Our target is a GIY-YIG nuclease family protein from Alphaproteobacteria, or possibly one domain of it. The site we are looking at combines a stretch of strand with helices and loops near the C-terminus. All structures here are computed, and every effect on binding is a prediction, never a measurement.

Here is the target: MVRTFHVYILTSVNRNVMYVGVTNNLENRLAEHRSGKGSAFTRRYQVHTLVHAEEYQYIEDAIAREKEIKGWRRSKKDALIEVTNPSWADLFETMVVIDPSLRSG

And here is the starting design, a 66-residue minibinder: PETPLEIAKKNPNSQIKVMHFAYLALKDGKISKEDFLEVVAFYKKRHPVTTKKLYEKIKAKLPILQ

Predicted complex (target, then binder):
Amino acid sequence: MVRTFHVYILTSVNRNVMYVGVTNNLENRLAEHRSGKGSAFTRRYQVHTLVHAEEYQYIEDAIAREKEIKGWRRSKKDALIEVTNPSWADLFETMVVIDPSLRSG
Amino acid sequence: PETPLEIAKKNPNSQIKVMHFAYLALKDGKISKEDFLEVVAFYKKRHPVTTKKLYEKIKAKLPILQ
Repeated sequence: MVRTFHVYILTSVNRNVMYVGVTNNLENRLAEHRSGKGSAFTRRYQVHTLVHAEEYQYIEDAIAREKEIKGWRRSKKDALIEVTNPSWADLFETMVVIDPSLRSG
Repeated sequence: PETPLEIAKKNPNSQIKVMHFAYLALKDGKISKEDFLEVVAFYKKRHPVTTKKLYEKIKAKLPILQ
């Protein structure tokens, strides 16, 4: 099993609250945040929108990147997000399969 | 005016975000199927497991890829 690590940024719907994290299983971690089993911080402030993700082979590189991003001014974090996600869309939507039964009614 | 592949090459670790961007562009008819598949091929070399999983989910959403 090849294990990789993700550095990710979550926001609240109004974009005022940001959370930067590292995980070895992004899909599972996001499911936990959205089901209310995430950290008390992300649950309290509804910080569930995945707006940025980066993949690393080594945990040390992911931790270093997380620390780097956390140290940036808000405007630099915004610029990073907006490179390919100018609408701040929830990237988690691409990670899930749309249920075909919703189309046929 | 950057192509999705040029964007991918500048962001080699942002596979999920760049593939999401390319998926939306393909869905909206702004890029071709071939342009999208170039981005997938680029990330498959760097992030083969994650790229395969994400591509299969995107393929399930878009008939043009099936």

The binder's second helix lies against the target's Ala53, Thr84, Leu91 and Thr94, its fourth helix runs past Glu55 and Met95, and a loop meets the strand. Each mutant makes a single swap in the current lead, our best design so far, and is compared with it.

We begin with F21M, and the modelled interface deteriorates. The binder's Phe21, in helix 2, rests on the target's Thr84, whereas methionine only grazes it. The binder's Val18 picks up a contact with Thr84, but that apparently cannot replace a broad, rigid ring.

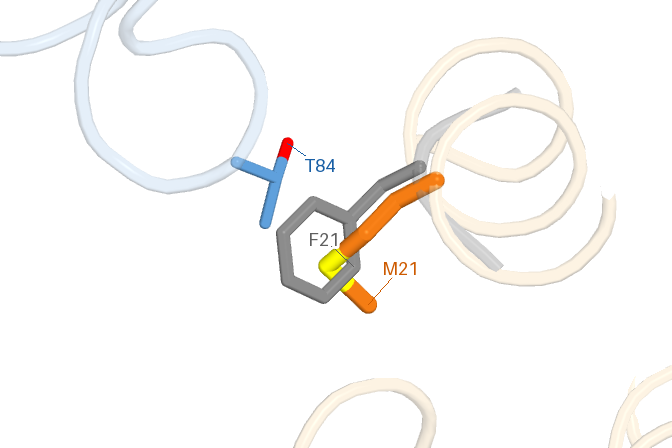
F21M beside the target's Thr84, with the old side chain gray, the new one orange and target residues blue, as in all the close-ups. In every panel, a dashed line is a polar contact in that particular model; the discussion ignores those that don't recur across predictions.

With S14G, the modelled interface deteriorates sharply. Ser14, in the binder's loop, only brushes the target's His52, Ala53 and Glu54, yet the glycine mutant has no reliable predicted pose. Such light contacts don't explain this, though glycine may loosen the loop.

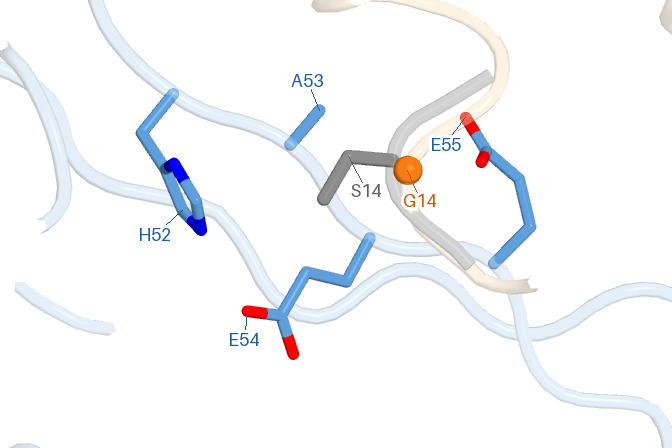
S14G near target residues His52 to Glu55.

K57T brings a large deterioration. From helix 4, the binder's Lys57 forms a salt bridge with the target's Glu27 and a hydrogen bond to the backbone of Met95. Threonine lies against Met95, Val96 and Val97 but makes neither polar interaction, probably because it is too short.

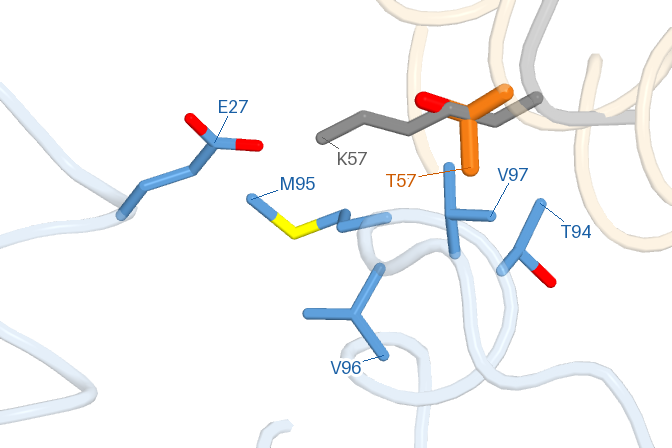
K57T with the target's Glu27 and Thr94 to Val97.

Next is K17R, where the modelled interface gets much worse. The binder's Lys17, in helix 2, hydrogen-bonds to the target's His52 and the backbone of Leu80 and Ile81, and lies against Asn85 and Leu91. Arginine keeps the charge, but no dependable pose emerges. Its larger head may not fit.

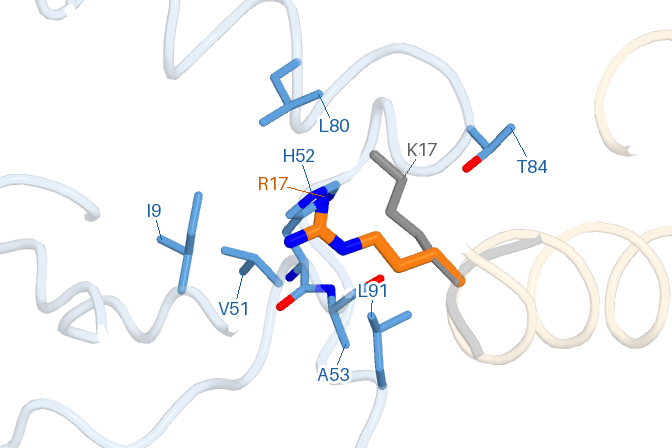
K17R laid onto the earlier design's pose, with the target's His52, Leu80, Thr84 and Leu91.

T50Y leaves the modelled interface about level. The binder's Thr50, in helix 4, hydrogen-bonds to the target's Glu55. Tyrosine gives that up to lie against Thr4 and His6 and hydrogen-bond to Glu27. The trade looks even, so the starting design remains the current lead.

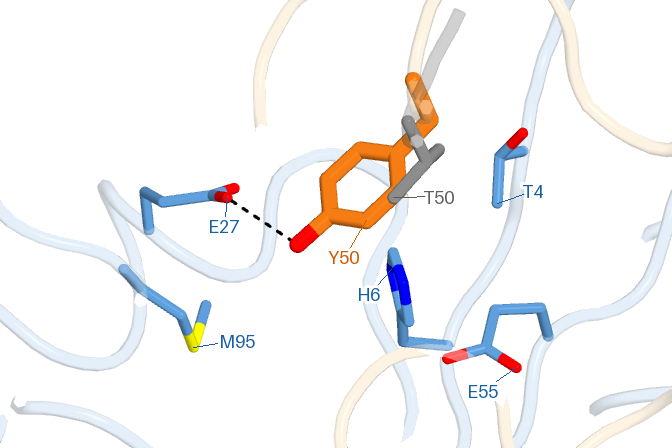
T50Y among the target's Thr4, His6, Glu27 and Glu55.

With K57R, the modelled interface improves. Arginine gives up lysine's salt bridge to Glu27, lies along the target's Met95, Val96 and Val97, and hydrogen-bonds to the backbone of Val96. Elsewhere, the binder's Gln15 gains a hydrogen bond to Glu55. Since threonine also lost the salt bridge, the more telling feature seems to be a long side chain that can donate to the target's backbone. This mutant becomes the current lead.

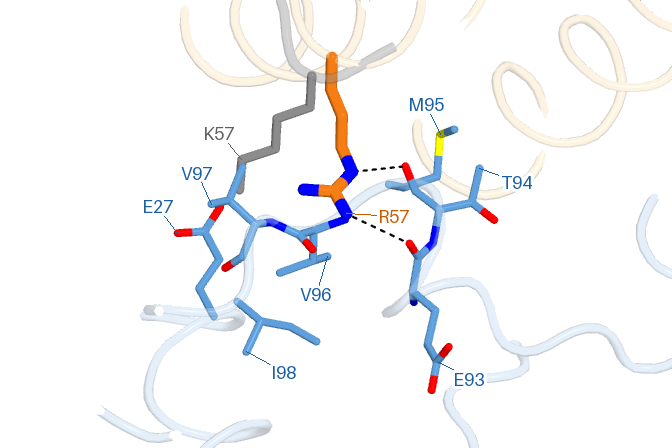
K57R with the target's Glu27 and Glu93 to Ile98.

K17R, now alongside Arg57, makes the modelled interface deteriorate severely. Lysine's bonds to the target's His52, Leu80 and Ile81 again give way to an uncertain pose, so the problem persists on both backgrounds.

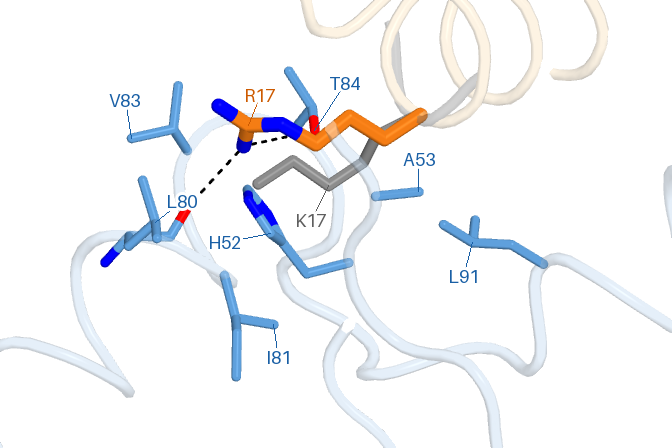
K17R with the target's His52, Leu80, Ile81, Thr84 and Leu91.

For S14N, the deterioration is large. Asparagine skims the target's His52 to Glu54 just as serine does, but the binder's neighbors suffer: Asn13 leaves Tyr56, and Gln15 loses its bond to Glu55. With both a smaller and a larger residue faring badly, serine may be helping to shape this loop.

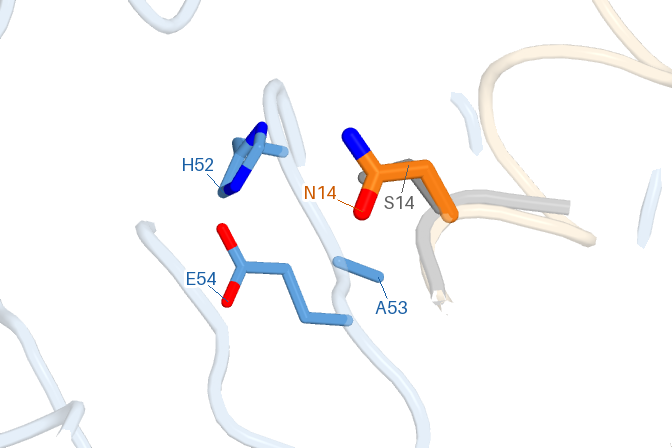
S14N beside the target's His52, Ala53 and Glu54.

M19R makes the modelled interface far worse. The binder's Met19, in helix 2, has only a glancing contact with the target's Met95, and with arginine the pose becomes unreliable. The contacts offer little explanation; perhaps a charge here disturbs the binder's own core.

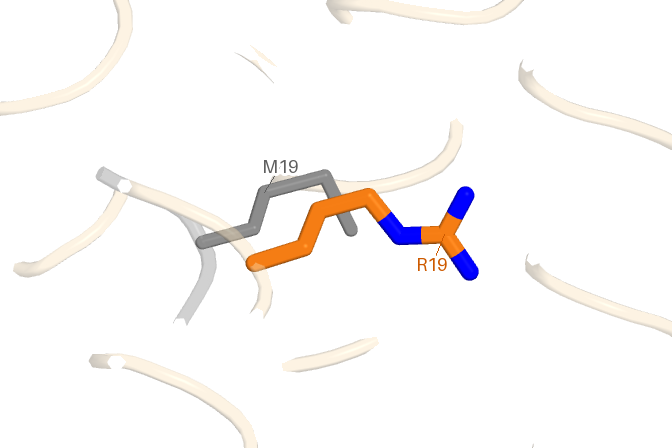
M19R, with no target residue close enough to be drawn.

When we make N13G, the modelled interface deteriorates greatly. Asn13, in the binder's loop, pairs backbone to backbone with the target's Glu55 and leans on Tyr56. Glycine keeps the pairing and adds a backbone bond to His6, but loses Tyr56, and the binder sits differently. The asparagine may help hold the loop in position.

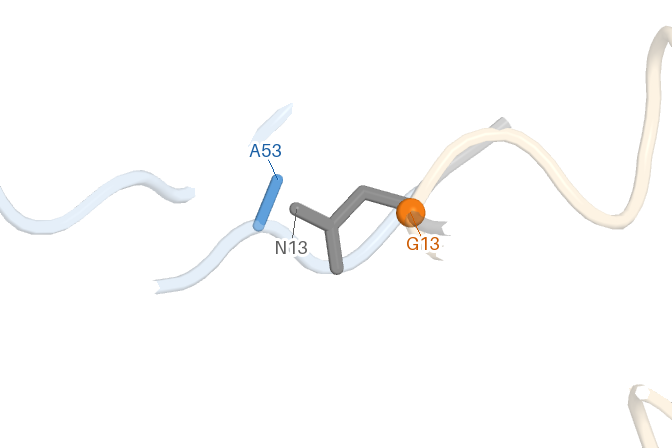
N13G near the target's Ala53, with the old binder laid onto the new pose.

T50Y on the Arg57 background produces a steep deterioration. As before, tyrosine exchanges the bond to the target's Glu55 for contacts with Thr4, His6 and Glu27, while the binder's Gln15 and Ile16 now form backbone bonds to Glu55. The contacts don't clearly explain the different outcome, but notice that a neutral swap in one design can be costly in another.

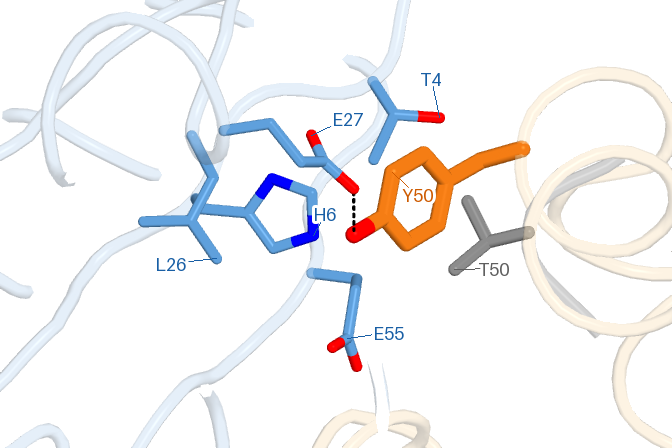
T50Y with the target's Thr4, His6, Leu26, Glu27 and Glu55.

Under K17W, the modelled interface deteriorates heavily. Tryptophan yields no trustworthy pose where the binder's lysine sat among the target's His52, Thr84 and Leu91. Together with arginine, this suggests little room for added bulk.

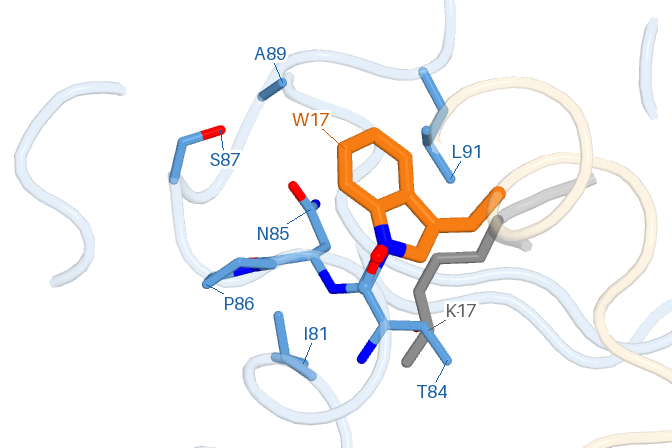
K17W with the target's Ile81, Thr84, Asn85 and Leu91.

L54Q improves the modelled interface. In the current lead, the binder's Leu54, in helix 4, touches the target's Met95. Glutamine instead lies against Thr94 and hydrogen-bonds to it, which a hydrocarbon side chain cannot do. The binder's Gln15 and Ile16 also gain backbone bonds to Glu55, although T50Y gained those without overall benefit. Gln54 joins Arg57 in the current lead.

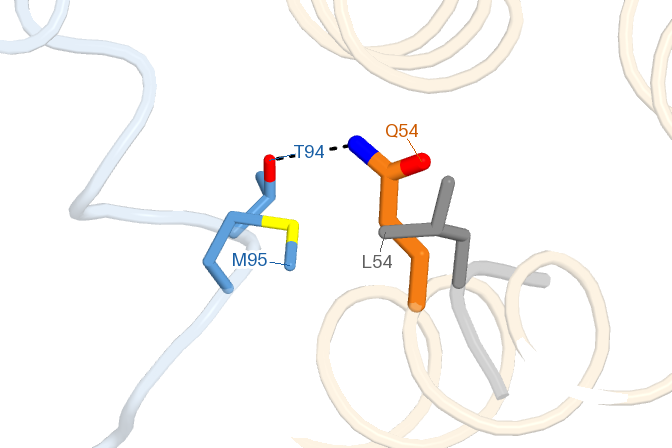
L54Q beside the target's Thr94 and Met95.

Y23V sends the modelled interface into a marked decline. The binder's Tyr23, in helix 2, covers the target's Glu93 and Thr94 and hydrogen-bonds to Glu93. Valine, short and without a hydroxyl, keeps no lasting contact. The binder's Lys61 also loses its salt bridge to Glu93, so tyrosine may help organize this patch.

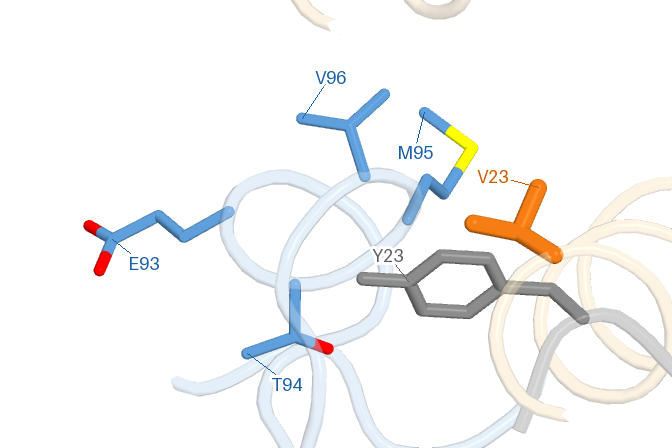
Y23V with target residues Glu93 to Val96.

With Q54W, we see a large deterioration. Tryptophan touches the target's Met95, as leucine did, and abandons glutamine's bond to Thr94. The binder's Tyr23 loses its bond to Glu93 too. A modest polar side chain seems to suit this spot better than a hydrophobic one, especially a bulky one.

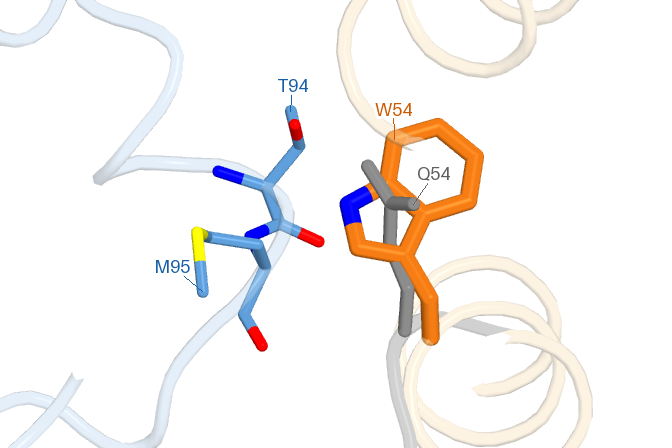
Q54W beside the target's Thr94 and Met95.

The modelled interface deteriorates with I7L. The binder's Ile7, in helix 1, hardly reaches the target's Thr84. Leucine settles against it, and the binder's Asn11 and Lys17 gain contacts there as well. These gains don't account for the result; possibly isoleucine's shape fits the binder's own fold better.

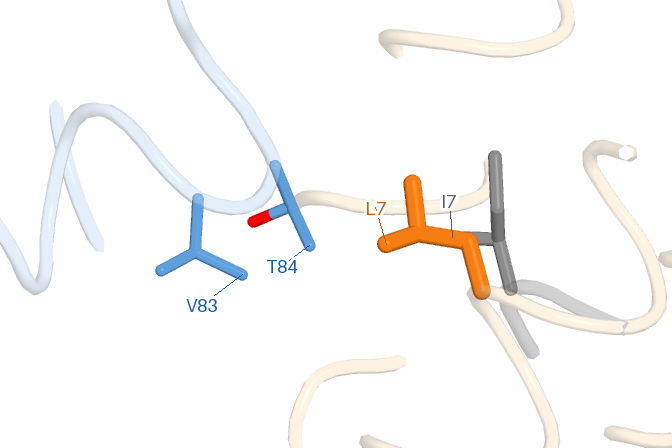
I7L near the target's Val83 and Thr84.

K17A, and the modelled interface improves. Alanine gives up lysine's hydrogen bonds to the target's His52, Leu80 and Ile81 but still touches Thr84 and Leu91. The binder's Ile7 and Asn11 close onto Thr84, and Phe21 onto Pro86, while Gln15 and Ile16 lose their backbone bonds to Glu55. Given arginine and tryptophan, the likely lesson is that this position is cramped, and lysine's bonds may not repay the cost of burying a long, charged chain. We carry Ala17 forward.

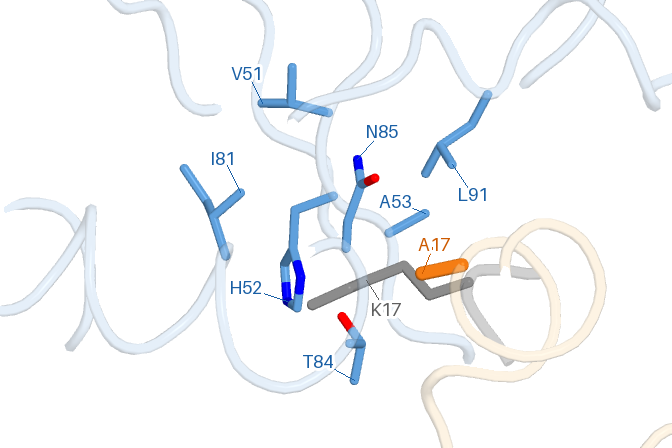
K17A with the target's His52, Ile81, Thr84, Asn85 and Leu91.

The best design overall is therefore K17A+L54Q+K57R. Its modelled interface is far better than the starting one, and is predicted with confidence.

Here is its sequence: PETPLEIAKKNPNSQIAVMHFAYLALKDGKISKEDFLEVVAFYKKRHPVTTKKQYERIKAKLPILQ

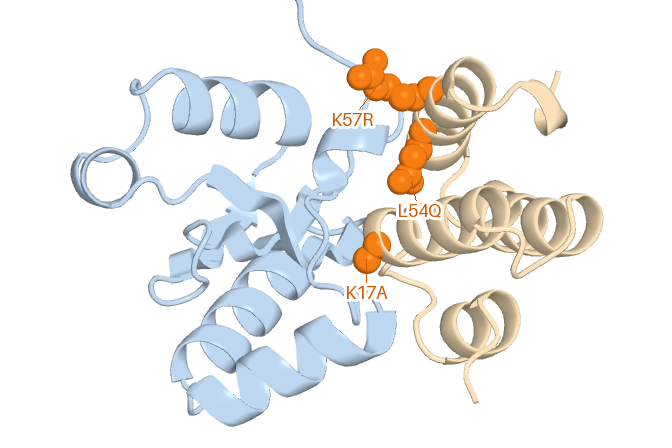
The whole final complex, with the target pale blue, the binder pale orange and side chains that differ from the start as orange spheres.

So what does this target want? Against its Thr84, Pro86 and Leu91, the predictions favor close nonpolar packing, with a small alanine at binder position 17, an aromatic ring at 21 and isoleucine at 7. Ile16 and His20, never varied here, also cover Leu91.

Around the target's Glu93 to Met95, they favor side chains that both pack and hydrogen-bond: tyrosine at binder position 23 for Glu93, glutamine at 54 for Thr94, and arginine at 57, which in the final model bonds to the backbone of Glu93 and Met95. Along the strand, they favor keeping the binder's Asn13 and Ser14 in the loop and Thr50 bonded to the target's Glu55.

The predictions argue against bulk at binder positions 17 and 54, short replacements at 23 and 57, glycine at 13 or 14, and arginine in place of Met19. Finally, avoid judging a swap by its contacts alone: in these models, a residue that hardly meets the target can matter greatly, and giving up hydrogen bonds can produce a better fit.